Researcher: The target is the mRNA interferase MazF from Actinomycetota: MTIVRPWQVWWADLDPTEGREQAGRRPVLVVSSAFHLRLTGEALVSVLPVTTRERPGWLHRIPVQPANRPTGFVITEQVRTIARSRLQGQRPAWVLADDEVSAVRTVLRQMIDV

The starting design is a 77-residue minibinder: SEDEERRFRFMKRALKSIARRVRRAARRGEDEDKALRAALREVLKAAKREGIIPADSSSSPDEVVGLLFLLFELSRQ

Predicted starting complex, target first:
């Protein structure tokens, strides 16, 4: 099963620049809507990176807590559009809980209004 | 509104065009990231020309298209 859906976290290669940055596997949160995923046949996805680096006082960095893993923080200001082939594995690593989804949506709406 | 419909139609055309280019690169064994980045640059230019975003925007192609995508999806809710 390889269907990508909103609010899934996948491991992905985010290598935004050639030759200067470390290649790295990191978690990313899918924020593409079901409509856009269907429209594009999942050829591309819009994602937000997830980091374990805490930044106290950065209220737009939303904590997410998968079972049996350290807390991650969604970097809501760093949207990226990547090819589906950058998502690794056959399944998402986890899916955000409803309250985590609500928190991310709230911050994203605020950033759009600015 | 008429502006919202225009932005929505633009977004649909853009997403389909990007997807076509990325899938073509995949079928040919070509660099999908290169194809995606090129398609995003083209969409950014068209978005500025058609007034979807400000002509003087300094955002990068992958940031701007992602934000436009989120803007239309979140604003419809």
């Amino acid at each position: 099963m390889t269907i990508v859906r909103p609010w899934q976290v996948w491991w992905a290669d985010l290598d935004p620049t050639e030759g200067r940055e470390q290649a790295g596997r990191r978690p990313v949160l899918v924020v593409s809507s079901a409509f856009h995923l269907r429209l594009t046949g999942e050829a591309l996805v819009s994602v937000l990176p997830v980091t374990t680096r805490e930044r106290p006082g950065w209220l737009h960095r939303i904590p997410v807590q998968p079972a049996n893993r350290p807390t991650g923080f969604v970097i809501t200001e760093q949207v990226r559009t990547i090819a589906r082939s950058r998502l690794q594995g056959q399944r998402p690593a986890w899916v955000l809980a409803d309250d985590e989804v609500s928190a991310v949506r709230t911050v994203l709406r605020q950033m759009i209004d600015v | 509104s008429e502006d919202e419909e225009r932005r929505f139609r633009f977004m649909k055309r853009a997403l389909k065009s990007i997807a076509r280019r990325v899938r073509r690169a995949a079928r040919r064994g070509e660099d999908e990231d290169k194809a995606l980045r090129a398609a995003l640059r083209e969409v950014l230019k068209a978005a500025k020309r058609e007034g979807i975003i400000p002509a003087d925007s300094s955002s990068s192609p992958d940031e701007v298209v992602g934000l436009l995508f989120l803007l239309f999806e979140l604003s419809r809710q």

Where does it sit?

Modeller: Binder helix 1 lies along target Phe35, His36, Leu39, Thr40 and Leu44. Helix 2 meets the target's Thr81 to Ala83 strand, plus Ser85 and Arg86. Helix 3 covers target Val31, Val79, Leu108 and Ile112 and hydrogen-bonds to Ser33. Every structure and binding outcome here is predicted, with nothing measured.

Researcher: What does the first step, p.Leu36Met with p.Glu63Gln, do to the binder?

Modeller: It ranks lower than the start, which remains the incumbent. Leu36 in helix 2 rests against target Leu44, Thr81, Ile82 and Ala83, while Glu63 only grazes target Val79. The variant cannot be placed reliably. Methionine may fit less well, but neither change is isolated.

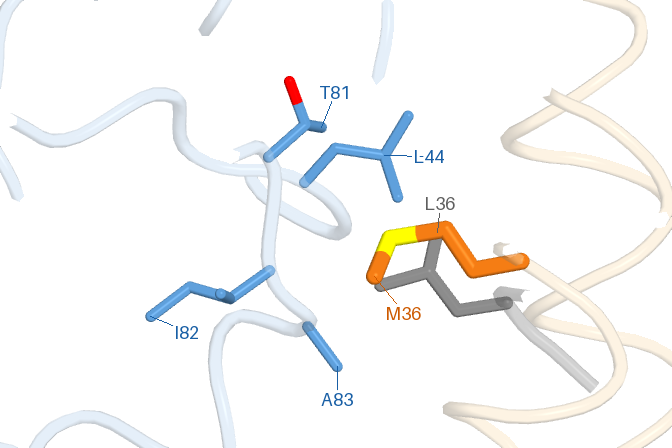
Binder p.Leu36Met, old side chain gray and new orange, with target Leu44, Thr81, Ile82 and Ala83 in blue. The close-ups each come from a single predicted structure, whose polar contacts are dashed; the discussion ignores those that don't recur across predictions.

Researcher: And p.Arg23Ser with p.Leu36Asp?

Modeller: That is predicted to be severely damaging, with no dependable binding pose. Serine probably cannot reach the target Thr40 backbone as Arg23 does, and aspartate would put a charge into Leu36's largely nonpolar surroundings.

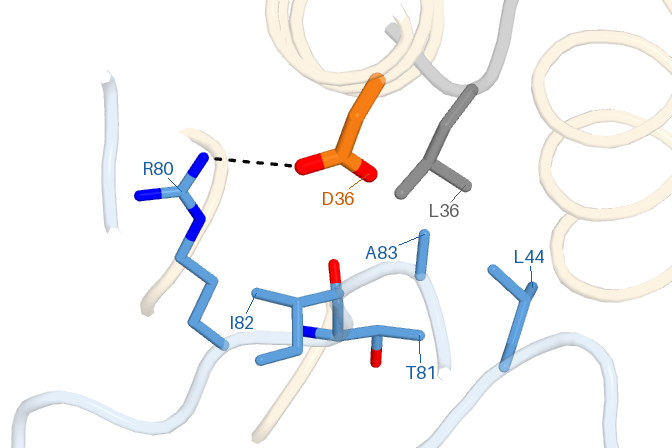
Binder p.Leu36Asp with target Leu44 and Arg80 to Ala83.

Researcher: What about p.Ile18Val with p.Gly66Ser?

Modeller: Predicted binding is improved, and both changes enter the incumbent. Val18 keeps isoleucine's contact with target Leu44. In helix 3, Gly66 hardly meets the target, whereas serine lies against its Val79 and Arg80 and hydrogen-bonds to the backbone and side chain of its Thr81. Those bonds plausibly outweigh Phe69 losing target His36, though valine may contribute too.

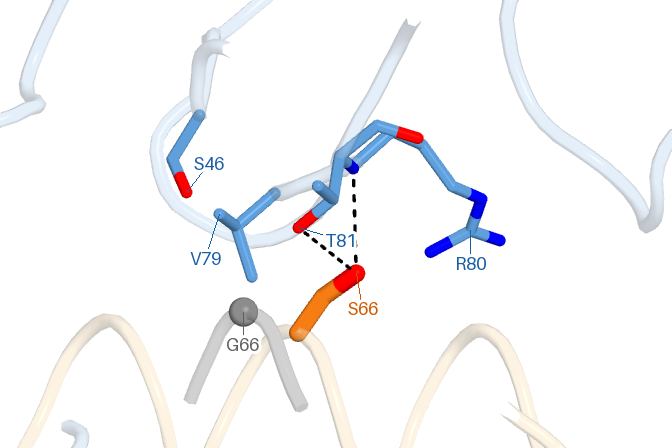
Binder p.Gly66Ser with target Ser46, Val79, Arg80 and Thr81.

Researcher: How does p.Asp62Lys with p.Leu74Trp compare?

Modeller: It is a poorer predicted binder. Asp62 has no consistent contact, but lysine brings positive charge near target Arg80, a likely repulsion. Trp74 adds packing on target Trp7 and Arg105 but loses leucine's backbone hydrogen bond to target Arg109. Gln77 gains a bond to that arginine, while Leu70 loses target Leu108.

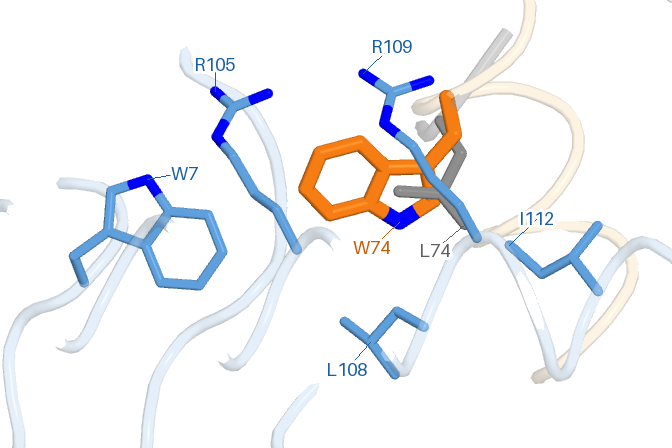
Binder p.Leu74Trp with target Trp7, Arg105, Leu108, Arg109 and Ile112.

Researcher: Next, p.Lys16Asp and p.Asp62Tyr?

Modeller: Together they are expected to hurt badly, and no credible complex emerges. Lys16 in helix 1 leans on target Leu39, which short, charged aspartate may cover poorly. Tyrosine also adds bulk at position 62, so the cause is unresolved.

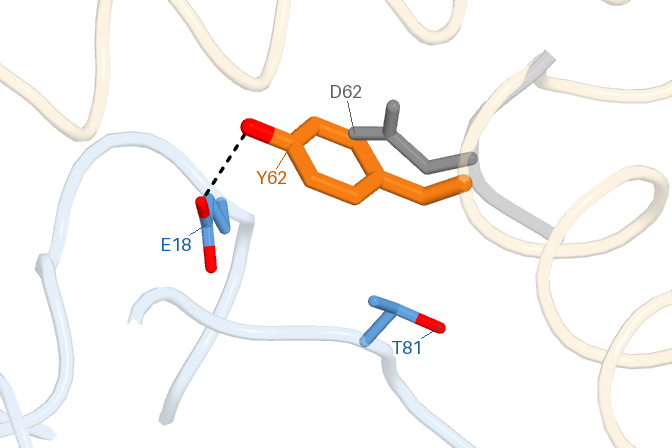
Binder p.Asp62Tyr with target Glu18 and Thr81.

Researcher: And p.Lys16Asn with p.Leu36Ile?

Modeller: Predicted binding is reduced. Asn16 still touches target Leu39, and Ile36 keeps target Thr81 and Ile82 while adding Ala83, which binder Glu32 also reaches. Ser66 loses target Arg80, but these contacts do not clearly explain the decline.

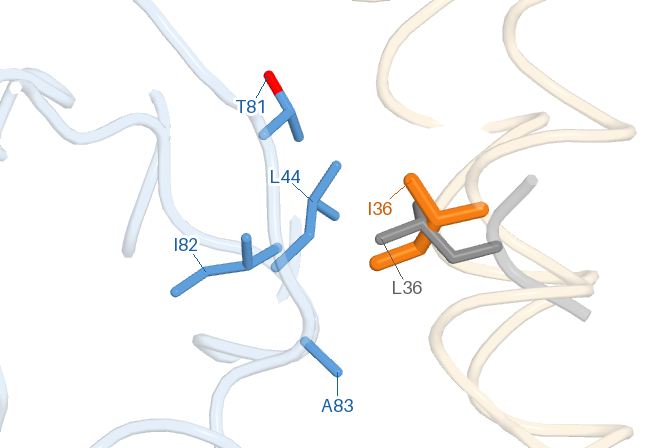
Binder p.Leu36Ile with target Leu44, Thr81, Ile82 and Ala83.

Researcher: What follows from p.Asp33Trp with p.Phe69Leu?

Modeller: The design ranks far lower, and its placement is uncertain. Tryptophan cannot preserve the salt bridge from Asp33 in helix 2 to target Arg86, and leucine may not replace Phe69's ring against target Thr81. Either loss could matter.

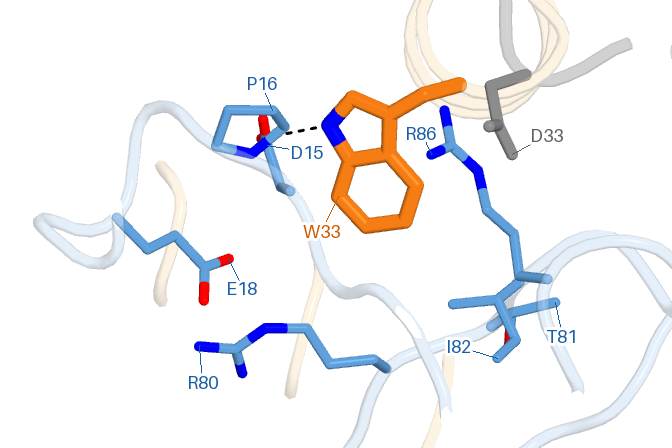
Binder p.Asp33Trp with target residues including Asp15, Ile82 and Arg86.

Researcher: How about p.Ala19Leu with p.Gln77His?

Modeller: Predicted binding is sharply reduced, leaving no trustworthy pose. Ala19 in helix 1 sits against target Thr40, where leucine may lack room. The other change replaces the terminal glutamine, which hydrogen-bonds to target Arg105.

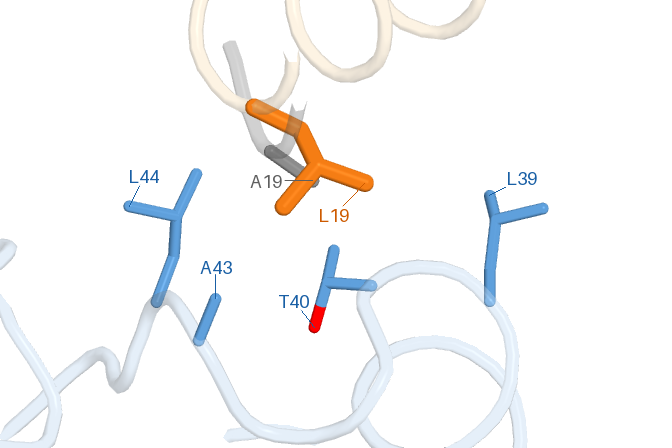
Binder p.Ala19Leu with target Leu39, Thr40, Ala43 and Leu44.

Researcher: And p.Glu32Arg with p.Phe69Tyr?

Modeller: This is a much poorer predicted binder, with no settled arrangement. Glu32 in helix 2 hydrogen-bonds to target Ser85, and arginine there might be repelled by the target's neighbouring Arg86. Tyrosine adds a hydroxyl to the ring meeting target Thr81, which may be hard to accommodate.

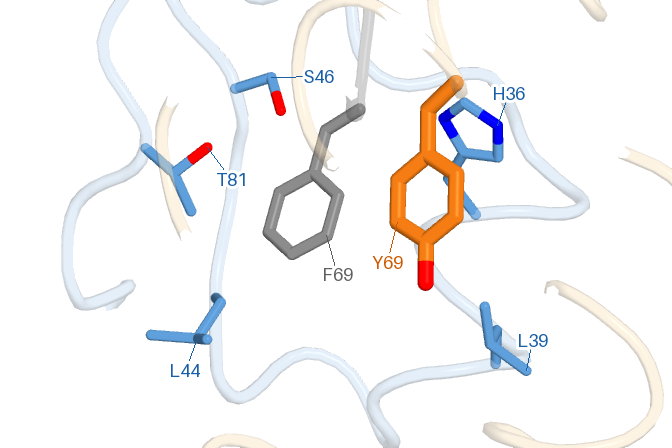
Binder p.Phe69Tyr with target His36, Leu39, Leu44, Ser46 and Thr81.

Researcher: What happens with p.Leu70Phe and p.Glu73Ser?

Modeller: The step is predicted to be damaging. Phe70 retains leucine's contacts with target Val31, Val79, Leu108 and Ile112. Ser73, however, gives up glutamate's hydrogen bonds to target Ser33 and His36, probably because it is too short. Leu74 also loses target Leu108 and Arg109, although Arg76 gains target Phe35.

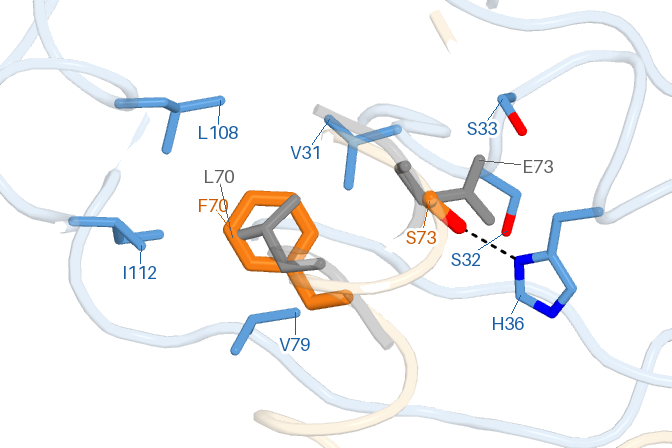
Binder p.Leu70Phe and p.Glu73Ser with target residues including Val31, Ser33, His36 and Leu108.

Researcher: Then p.Lys12Tyr with p.Arg37Lys?

Modeller: It ranks lower. Tyr12 in helix 1 keeps lysine's contact with target Leu39 and adds Phe35, while neither residue at binder position 37 engages the target consistently. The contacts leave this result unexplained.

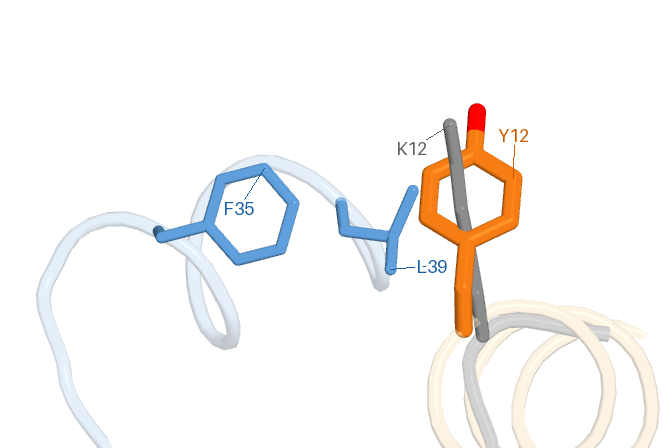
Binder p.Lys12Tyr with target Phe35 and Leu39.

Researcher: What of p.Glu32Arg with p.Leu70Val?

Modeller: That pair is expected to hurt greatly, and the binder finds no convincing position. Besides reversing the charge beside target Ser85, it shortens Leu70, possibly leaving the hydrophobic patch around target Val31 and Leu108 underfilled.

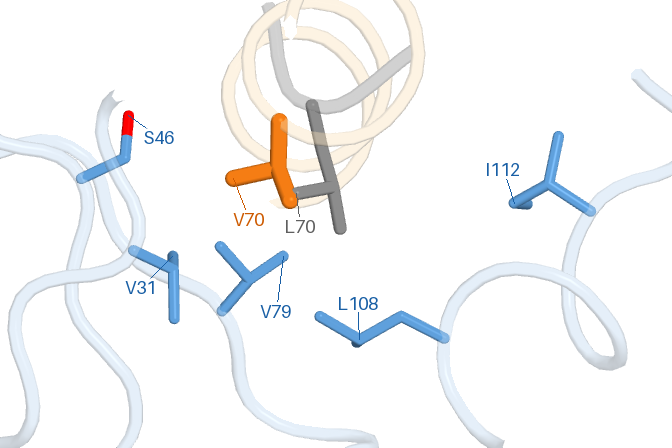
Binder p.Leu70Val with target Val31, Ser46, Val79, Leu108 and Ile112.

Researcher: And p.Glu32Arg with p.Gln77Asp?

Modeller: It also ranks far lower, without a reliable pose. The replaced residues hydrogen-bond to target Ser85 and Arg105, respectively. Arg32 recurs in three steep declines, making it the likely culprit, though it always has a companion change.

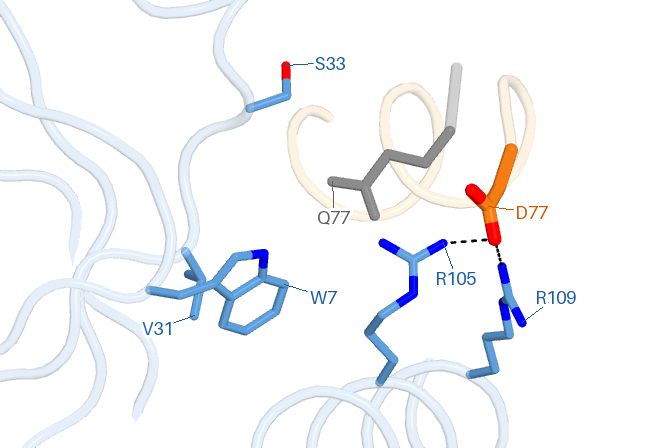
Binder p.Gln77Asp with target residues including Trp7, Arg105 and Arg109.

Researcher: How do p.Phe8Tyr and p.Ser66Tyr fare?

Modeller: They are predicted to be tolerated, ranking about level, so the incumbent stays. Either ring at position 8 meets target Phe35. Tyr66 trades serine's hydrogen bonds for packing against target Val31 and Ser46, keeping Val79. Binder Leu40, Asp62 and Glu63 gain contacts while Leu70, Glu73 and Leu74 shed some, suggesting an even exchange.

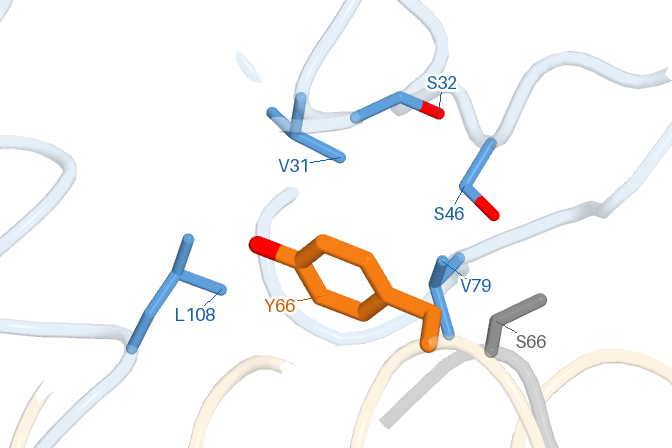
Binder p.Ser66Tyr, the old binder laid onto the new pose, with target residues including Val31, Ser46 and Val79.

Researcher: And p.Ala19His with p.Arg37Thr?

Modeller: Predicted binding is greatly reduced, and the complex is poorly defined. Arg37 has no stable target partner, so suspicion falls on histidine crowding target Thr40. That fits the earlier Leu19 result, although threonine could also weaken helix 2.

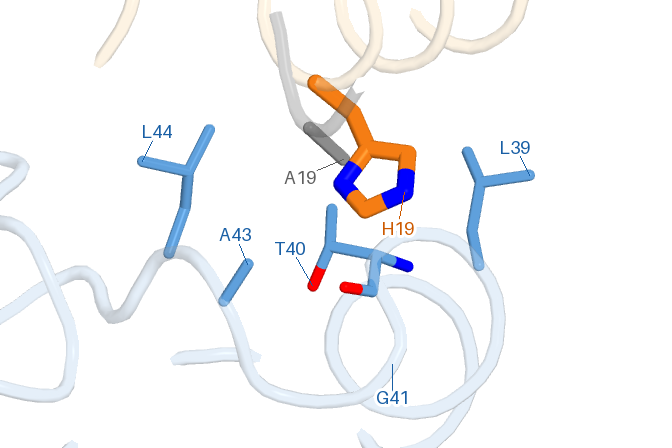
Binder p.Ala19His with target Leu39, Thr40, Gly41, Ala43 and Leu44.

Researcher: What about p.Glu32Asp with p.Leu70Gln?

Modeller: The result is a poorer predicted binder. Asp32 preserves the bond to target Ser85. Gln70 touches target Val31 and bonds to its backbone, but abandons target Val79, Leu108 and Ile112, probably a costly loss of hydrophobic cover. Elsewhere, Asp33 gains target Ala83, and Arg37 approaches the like charge of target Arg86.

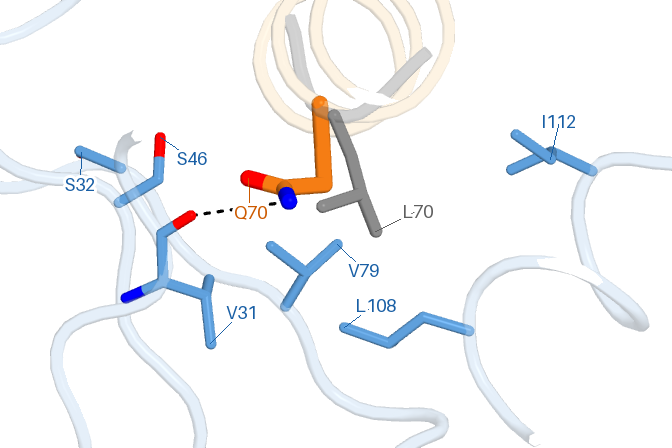
Binder p.Leu70Gln with target residues including Val31, Val79, Leu108 and Ile112.

Researcher: Next, p.Arg23Trp with p.Asp33Glu?

Modeller: This step is expected to hurt. Trp23 lies against target Gly41 and Ala43 but forfeits arginine's hydrogen bond to the target Thr40 backbone. Glu33 keeps the salt bridge to target Arg86 and bonds to the Ala83 backbone, and Glu73 gains a bridge to target Arg105. Losing Arg23's bond, and Leu70's contact with target Leu108, may outweigh those gains.

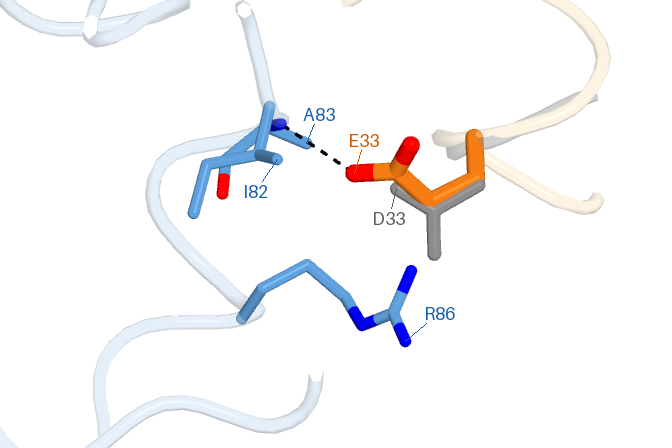
Binder p.Asp33Glu with target Ile82, Ala83 and Arg86.

Researcher: And p.Glu73Asp with p.Arg76Met?

Modeller: That is predicted to be strongly advantageous, and both changes join the incumbent. In helix 3, Asp73 keeps glutamate's hydrogen bonds to target Ser33 and His36 with a shorter side chain, perhaps easier to hold in place. Arg76 has no lasting contact, whereas Met76 settles against target Phe35, a natural partner for methionine. Lys12 also gains target Phe35, and Phe69 gains target Leu44. Neither change can be credited alone.

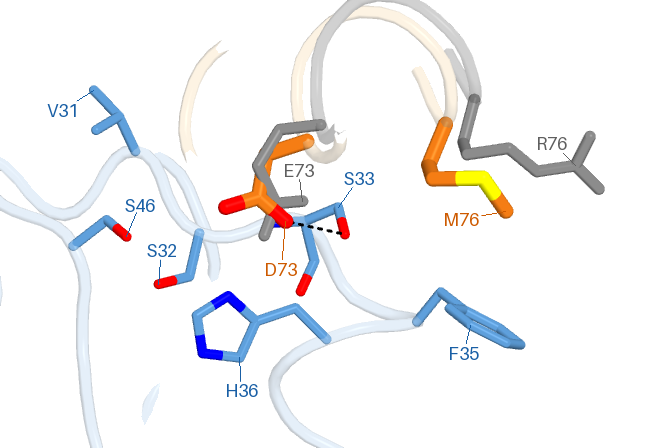
Binder p.Glu73Asp and p.Arg76Met with target residues including Ser32, Ser33, Phe35 and His36.

Researcher: How does p.Leu15Phe with p.Leu70Glu compare?

Modeller: It ranks far lower, with no believable docking, so the incumbent stands. Leu15 fits against target His36, Leu39 and Thr40, where phenylalanine may be too large. Glu70 would presumably bury a charge in leucine's place among target Val31, Val79, Leu108 and Ile112.

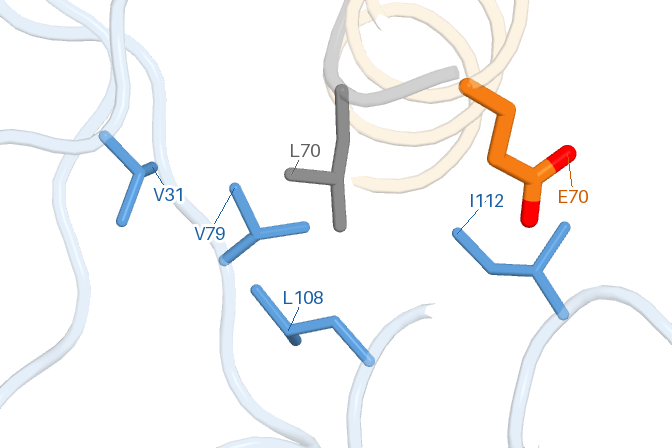
Binder p.Leu70Glu, the variant laid onto the earlier design's pose, with target Val31, Val79, Leu108 and Ile112.

Researcher: Which design is best overall?

Modeller: The one carrying p.Ile18Val, p.Gly66Ser, p.Glu73Asp and p.Arg76Met ranks far higher than the start and has a confidently predicted interface: SEDEERRFRFMKRALKSVARRVRRAARRGEDEDKALRAALREVLKAAKREGIIPADSSSSPDEVVSLLFLLFDLSMQ

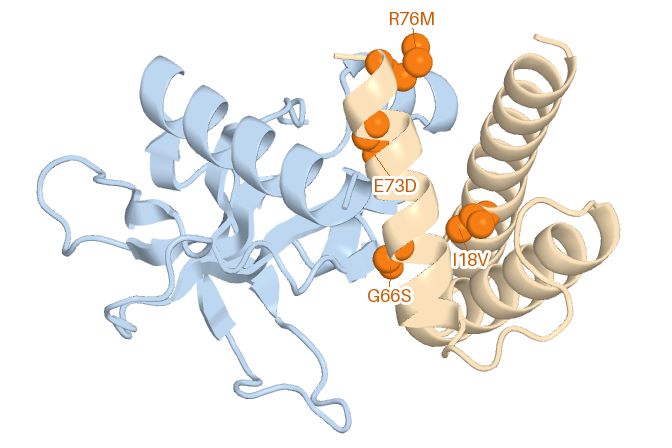
The final complex, target pale blue and binder pale orange, with side chains differing from the start as orange spheres.

Researcher: What does this target want from a binder?

Modeller: The predictions favor hydrophobic cover edged with hydrogen bonds, though paired changes make each preference an inference. They favor leucine at 70 and 74 over the target's Leu108 patch, at 36 against its strand, and at 15 beside its Leu39. Target Phe35 suits an aromatic residue at binder position 8 and methionine at 76.

For polar contacts, they favor Asp73 at target Ser33 and His36, Arg23 at the target Thr40 backbone, and acidic residues at 32 and 33 facing target Ser85 and Arg86. Ser66 suits target Thr81, although tyrosine there appears tolerated through different packing.

They disfavor bulk at binder position 19, positive charge at 32 or 62, serine at 73, and replacing Leu36 or Leu70, especially with an acidic side chain.